A binder for ImmR, a helix-turn-helix transcriptional regulator, faces a surface where leucines and isoleucines lie among charged and polar side chains. Covering the oily groups is favorable, but any polar group buried alongside them loses its water and needs a new partner.

The target sequence is: MNLSNFLKEARKKEHLTQEEFAKKINITRGTLSHLERGRPPSLETSKKLEEYFKSPISSIIGDDKIKHLSSLETTNMLIDLLINNGEIAEDYISDYAKKSIWDNIQIEIALKLKQKKR

The starting design, a 91-residue minibinder, is: SKPRNKAIEKTVKELLKYVEKNLFVVGEEVKEKLEKILETAKKGKKVALKAVVDVMQKLHKTVVEKDEFLSKEDLTKIGELAKELMKAMLQ

Computed backbone of the complex, before any changes:
């Protein structure tokens, strides 16, 4: 569930208008309207949401969606691109290719560590 | 080549749609780099491997850091389009 749908459902569960719910969270109605349309909150707005719901944003949304982040990671495709561009051959790997692959792996490690905390 | 640049153009246009929708998450730097790639492809010039790798890794890192601010649908679409861009570079 994303933040937009979560806020809509929370507001409707309490039978509140956007104006009434925004007042409870301590944000403007305009800000709540943008959030419910899918605009991400500013840092300040995120803190107000976390104060109201007494939870981190990640707990509010749930963790299923973090699995889709690996769809941005394509180590095999990166290796194919590096080979096709001459950065990798049977007995050669350029410093650029080594760094690029390592950077991509570090991003994947960060993702897996984030998934473990959830 | 002309078919490769057409594939890149199509994919980057669509990717920019989701980047602009989620600009506070993705950031101006990624948007600007994608716009430069789009302009290069439109002009029929060769799109550099390093430009594509750079922007894709920056996009991926930002999304991992701020995934809680992206919808499941938008995150899926961004991932699919990133793969399509890399596939276009292999043509």
């Amino acid at each position: 569930m994303n933040l937009s749908n979560f806020l809509k459902e929370a507001r409707k569960k309490e039978h509140l208008t956007q104006e009434e719910f925004a007042k409870k969270i301590n944000i403007t109605r305009g800000t709540l309207s943008h959030l419910e349309r899918g605009r991400p909150p500013s840092l300040e707005t995120s803190k107000k949401l976390e104060e109201y719901f007494k939870s981190p944003i990640s707990s509010i949304i749930g963790d299923d969606k973090i699995k889709h982040l690996s769809s941005l990671e394509t180590t095999n495709m990166l290796i194919d691109l590096l080979i096709n561009n001459g950065e990798i051959a049977e007995d050669y790997i350029s410093d650029y290719a080594k760094k690029s692959i390592w950077d991509n792996i570090q991003i994947e490690i960060a993702l897996k560590l984030k998934q473990k905390k959830r | 080549s002309k078919p490769r640049n057409k594939a890149i153009e199509k994919t980057v246009k669509e990717l920019l749609k989701y980047v602009e929708k989620n600009l506070f998450v993705v950031g101006e730097e990624v948007k600007e780099k994608l716009e430069k790639i789009l302009e290069t492809a439109k002009k029929g010039k060769k799109v550099a491997l390093k430009a594509v790798v750079d922007v894709m890794q920056k996009l991926h890192k930002t999304v991992v850091e701020k995934d809680e601010f992206l919808s499941k649908e938008d995150l899926t679409k961004i991932g699919e389009l990133a793969k399509e861009l890399m596939k276009a570079m292999l043509q």

All structures and binding outcomes here are computed, and none has been measured. Each candidate is compared with the parent sequence, the best design so far, which changes only when beaten. Mutations are always in the binder, and the residues it touches are the target's.

The first candidate combines K50E, K66L and K83G. In helix 3, Lys50 rests on target Tyr96 and Lys66 grazes Lys114, while Lys83 in helix 4 meets Met77. Predicted affinity decreases, and no reliable pose emerges. Glycine may loosen the helix, but the three effects cannot be separated.

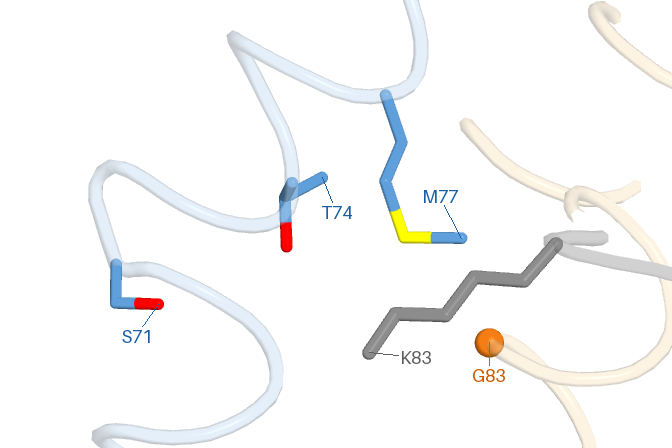
K83G near target Ser71, Thr74 and Met77, with the old side chain gray, the new orange and the target blue. These views use one predicted model apiece and draw its polar contacts as dashes; the text counts only contacts that most of the models share.

Next come L49N, K50M and I78F. Leu49 lies against target Leu81 and Asn85, Lys50 against Tyr96, and Ile78 has no steady partner. The modelled interaction gets much weaker, with no dependable placement. A polar asparagine probably suits Leu81 poorly.

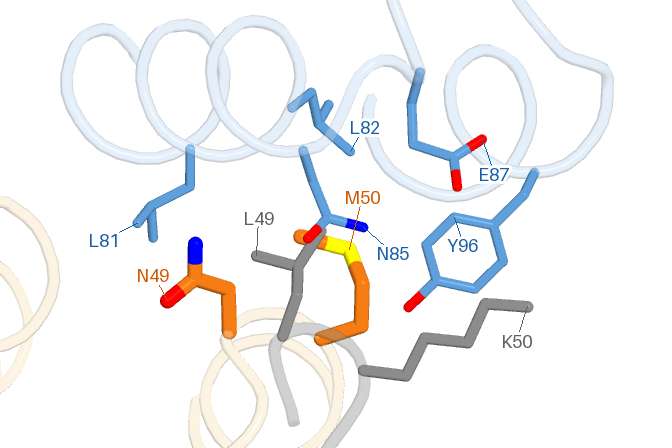
L49N and K50M near target Leu81, Asn85 and Tyr96.

K61Y, E68W and K87I replace two lysines touching target Ile107 and Met77, and a glutamate salt-bridged to Lys114. The set is predicted to be very damaging. Losing the charge pair may matter, though the pose is too uncertain to tell.

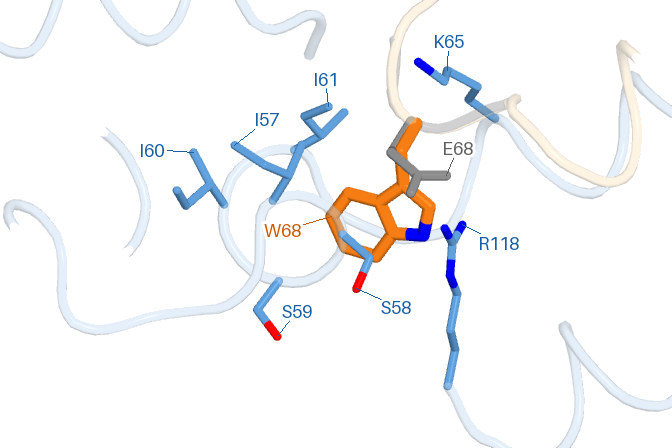
E68W laid onto the earlier pose, near target Ile57, Ile61 and Lys65.

K50M and K66E change the lysines beside target Tyr96 and Lys114. Predicted affinity is lower, and there is no trustworthy pose to explain why.

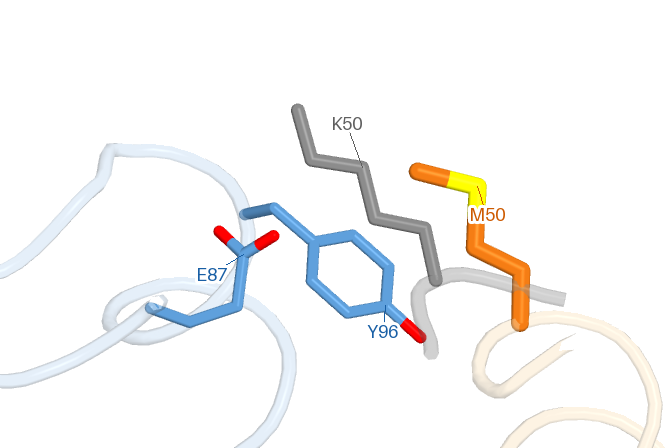
K50M beside target Glu87 and Tyr96.

M56K and T76Q alter Met56 in helix 3, which has no steady contact, and Thr76 in helix 4, which brushes target His68. Predicted affinity increases greatly, and this becomes the parent sequence. Lys56 hydrogen-bonds to target Thr74 and Asn104, while Gln76 only grazes Leu69. The lysine's long reach to two polar partners is a plausible cause, although neither mutation is tested alone.

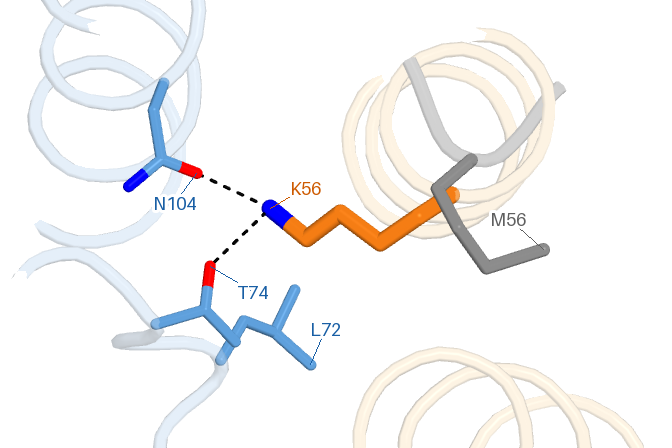
M56K near target Thr74 and Asn104, with the old binder laid onto the new pose.

E68D and L70A follow. In the new parent sequence, Glu68 lies against target Ile57 and Ile61, and the loop residue Leu70 bonds through its backbone to Lys65. The pair is predicted to weaken binding severely. Both positions disengage and the binder shifts, perhaps because aspartate is too short to reach the isoleucines.

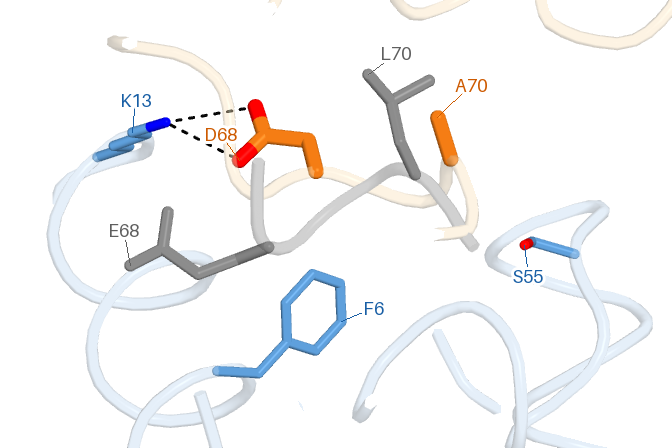
E68D and L70A with target Phe6, Lys13 and Ser55, the old binder laid onto the new pose.

L49Q and E65I replace Leu49, nestled against target Leu81, Leu82 and Asn85, and Glu65, which skims Lys114. Predicted affinity is much lower. Gln49 hydrogen-bonds to the backbone of Leu81 but leaves Leu82, and binder Asp67 loses its salt bridge to Arg118. As with asparagine, an amide seems a poor substitute for leucine here.

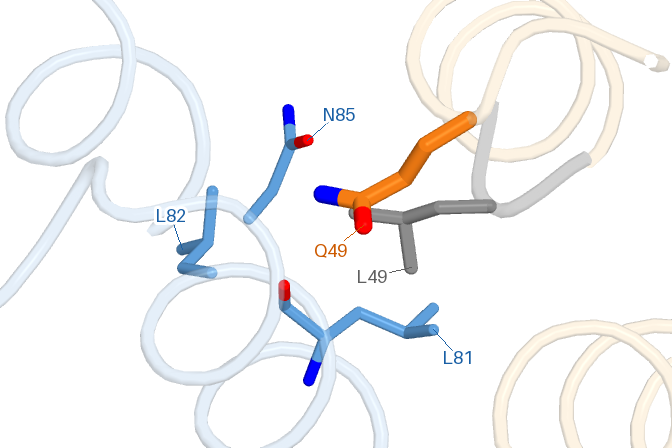
L49Q beside target Leu81, Leu82 and Asn85.

F69I and L75A involve Phe69, at the end of helix 3 against target Leu3, Pro40 and Pro41, and Leu75, against Lys65 and Ile66. The modelled interaction gets far weaker. Neither smaller side chain keeps a steady contact and the pose moves, suggesting lost hydrophobic anchoring.

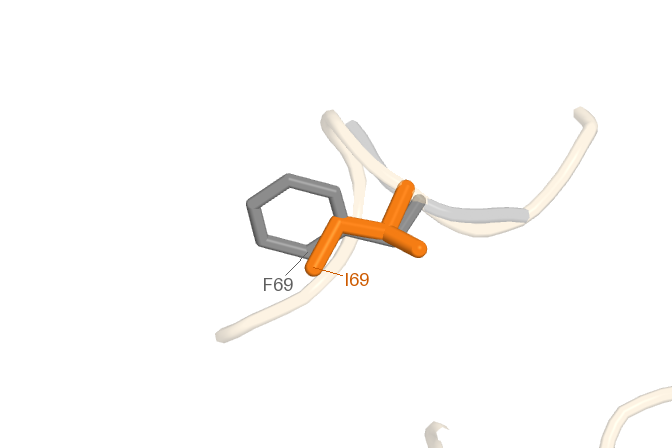
F69I, with the old binder laid onto the new pose and no target residue close enough to draw.

Another candidate carries F24S, F69K and G79R. The loop residue Phe24 touches target Gly38 and Arg39, Phe69 covers the proline patch, and Gly79 grazes Leu72. Predicted affinity decreases sharply. Ser24 and Lys69 find no partners, and Arg79 merely brushes Ser70. A charged lysine is probably ill suited to the ring's nonpolar site.

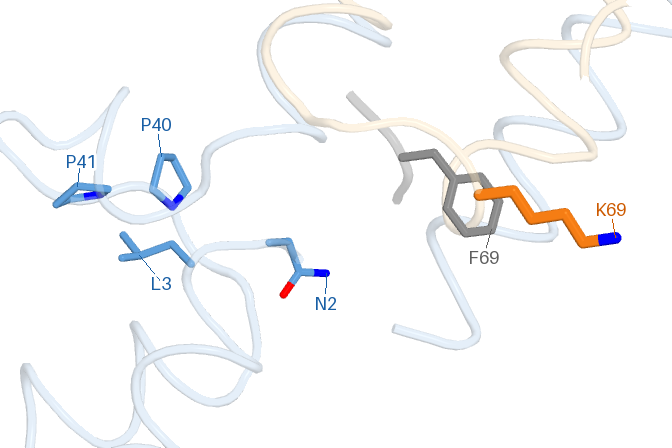
F69K near target Leu3, Pro40 and Pro41.

F24R, E68W and K83L change the same loop phenylalanine, the glutamate beside target Ile57 and Ile61, and Lys83, which now touches Thr74 and bonds to the backbone of Ser71. Together they are predicted to be highly damaging. Trp68 reaches Met1, Phe6 and Ile61, but the binder shifts and Lys56 loses its bond to Thr74. The new packing may come at the expense of existing contacts.

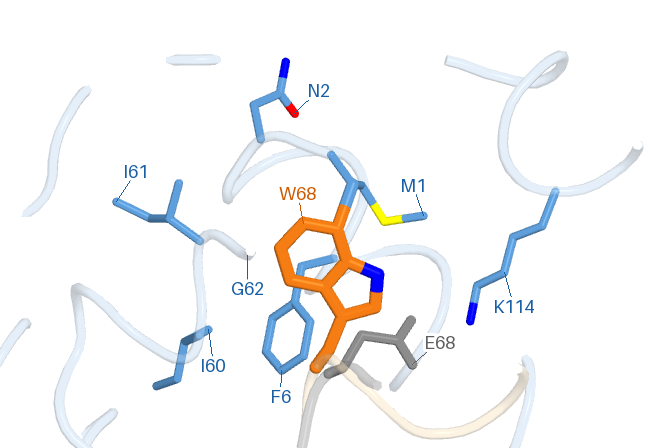
E68W among target Met1, Phe6 and Ile61.

L70K and K83I replace residues that hydrogen-bond to target Lys65 and Ser71. Predicted affinity is far lower. Ile83 meets Leu69 and Thr74, but both bonds disappear and the pose changes. Added hydrophobic contact apparently fails to compensate.

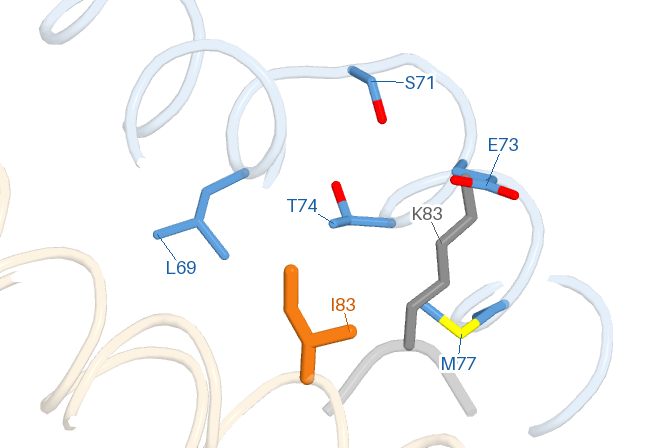
K83I near target Leu69, Ser71 and Thr74.

Q57H, Q76H and M89W come next. Gln57 bonds to the backbone of target Ser100 and touches Asn104 and Ile107, Gln76 grazes Leu69, and Met89 meets Leu81. These mutations are predicted to weaken binding greatly, leaving no credible pose. Rigid rings may fit poorly where flexible chains sat.

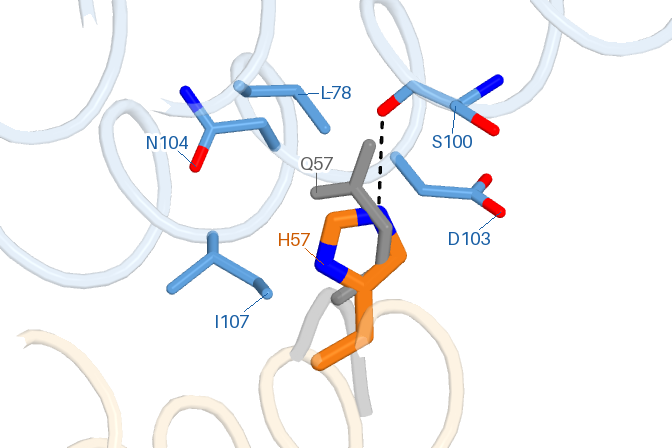
Q57H near target Ser100, Asn104 and Ile107.

K50R and F69I alter the contacts with target Tyr96 and the proline patch. The modelled interaction gets much weaker. Arg50 keeps Tyr96 and adds a salt bridge to Glu87, whereas Ile69 loses touch with the target, making the missing ring the likelier cause.

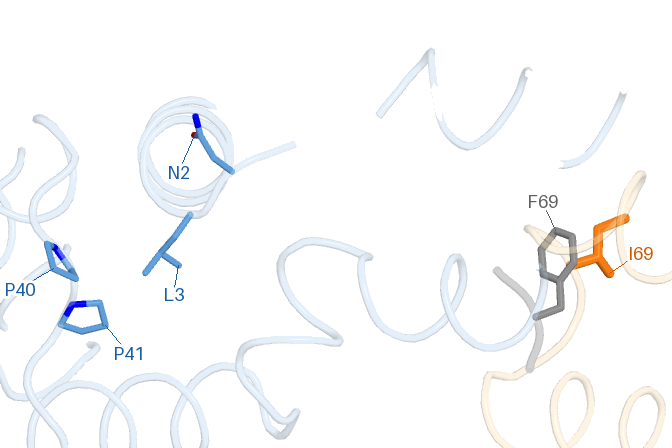
F69I near target Leu3, Pro40 and Pro41.

F24E, L75V and L90F change Phe24, beside target Gly38 and Arg39, Leu75, beside Lys65 and Ile66, and Leu90, which lies in helix 4 over Met77, Asp80 and Leu81. Predicted affinity is higher, and all three join the parent sequence. Phe90 covers the same residues, Val75 moves to Leu69, and Glu24 skims Leu43. Binder His60 also gains a bond to the backbone of Leu69. Either the larger ring or the resettling around Leu69 could be responsible.

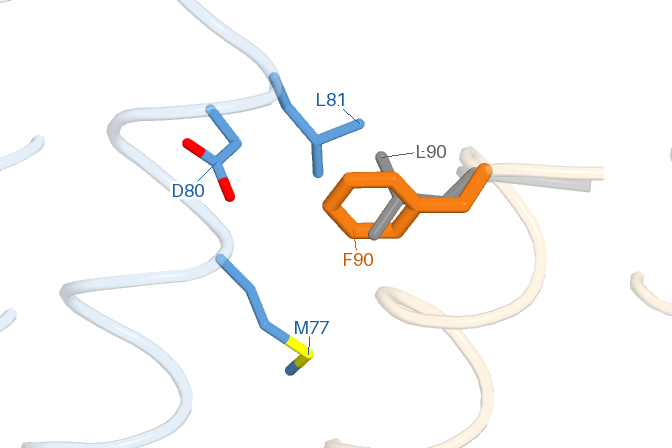
L90F against target Met77, Asp80 and Leu81, with the old binder laid onto the new pose.

E24D, F69I and K87R act on Glu24, near target Leu43, Phe69, now against Leu43 and Ser46, and Lys87, against Met77. Predicted affinity decreases steeply. Arg87 adds a salt bridge to Glu73, but Ile69 disengages and binder Lys56 loses Thr74. Again a new charge pair seems unable to replace the ring.

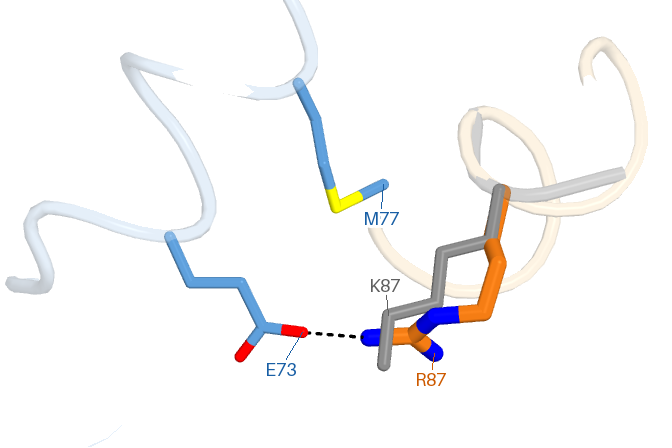
K87R near target Glu73 and Met77, with the old binder laid onto the new pose.

K61Y and F69V replace the lysine on target Ile107 and the phenylalanine on Leu43 and Ser46. The combination is predicted to be severely damaging. Tyr61 retains its contact while Val69 has none, which again points toward the lost phenylalanine.

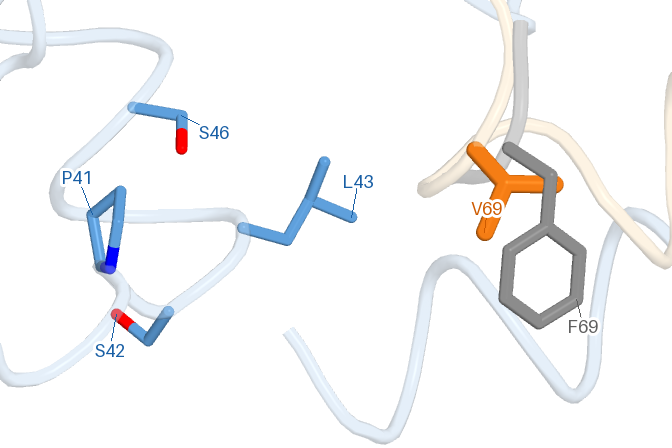
F69V near target Leu43 and Ser46.

H60T and K72Q change His60, which bonds to target Leu69 and touches Ser71 and Ile107, and Lys72, which rests on Lys65. Predicted affinity is much lower. Both replacements make only glancing contact, and binder Lys56 loses its bond to Asn104. Threonine is probably too short to span the histidine's site.

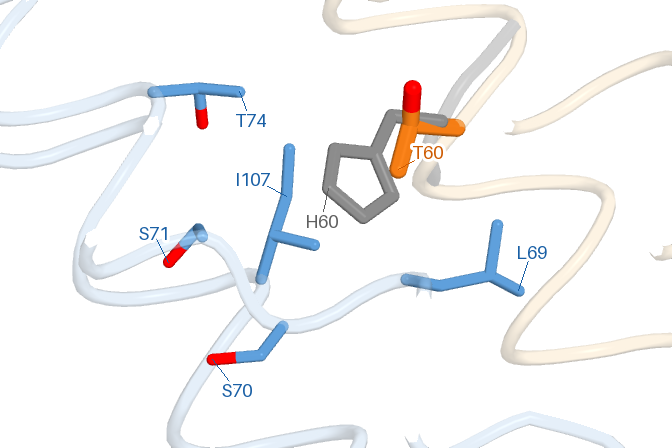
H60T near target Leu69, Ser71 and Ile107.

The best design overall carries F24E, M56K, L75V, T76Q and L90F. Its interface is confidently modelled, and its predicted affinity is far higher than the starting design's.

Its sequence is: SKPRNKAIEKTVKELLKYVEKNLEVVGEEVKEKLEKILETAKKGKKVALKAVVDVKQKLHKTVVEKDEFLSKEDVQKIGELAKELMKAMFQ

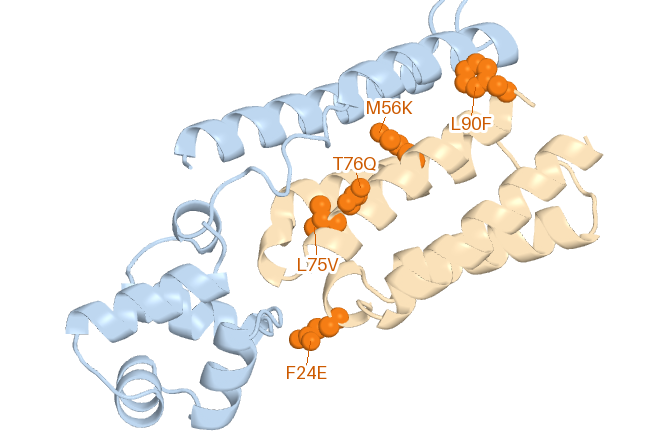
The final complex, with the target pale blue, the binder pale orange and side chains that differ from the start as orange spheres.

Against ImmR, the predictions favor an interface carried by binder helices 3 and 4, although the mutations always come in groups, so each position's role is an inference. At the center, they favor polar side chains long enough to hydrogen-bond: Lys56 to target Thr74 and Asn104, Gln57 to Ser100 and Asn104, and His60 to Leu69. Binder Asp67 and Glu68 supply negative charge for target Lys114, and Lys83 supplies positive charge for Glu73.

Around these, the predictions favor nonpolar cover: binder Leu49, Met86 and Phe90 along the target helix bearing Met77 and Leu81, Val64 and Val75 on Leu69, and a phenylalanine at binder position 69, where every replacement accompanies a large predicted loss. Binder Phe24, by contrast, appears dispensable. The changes to avoid are amides at position 49, shorter side chains at 60 or 68, tryptophan at 68, and any new contact gained by giving up the central hydrogen bonds.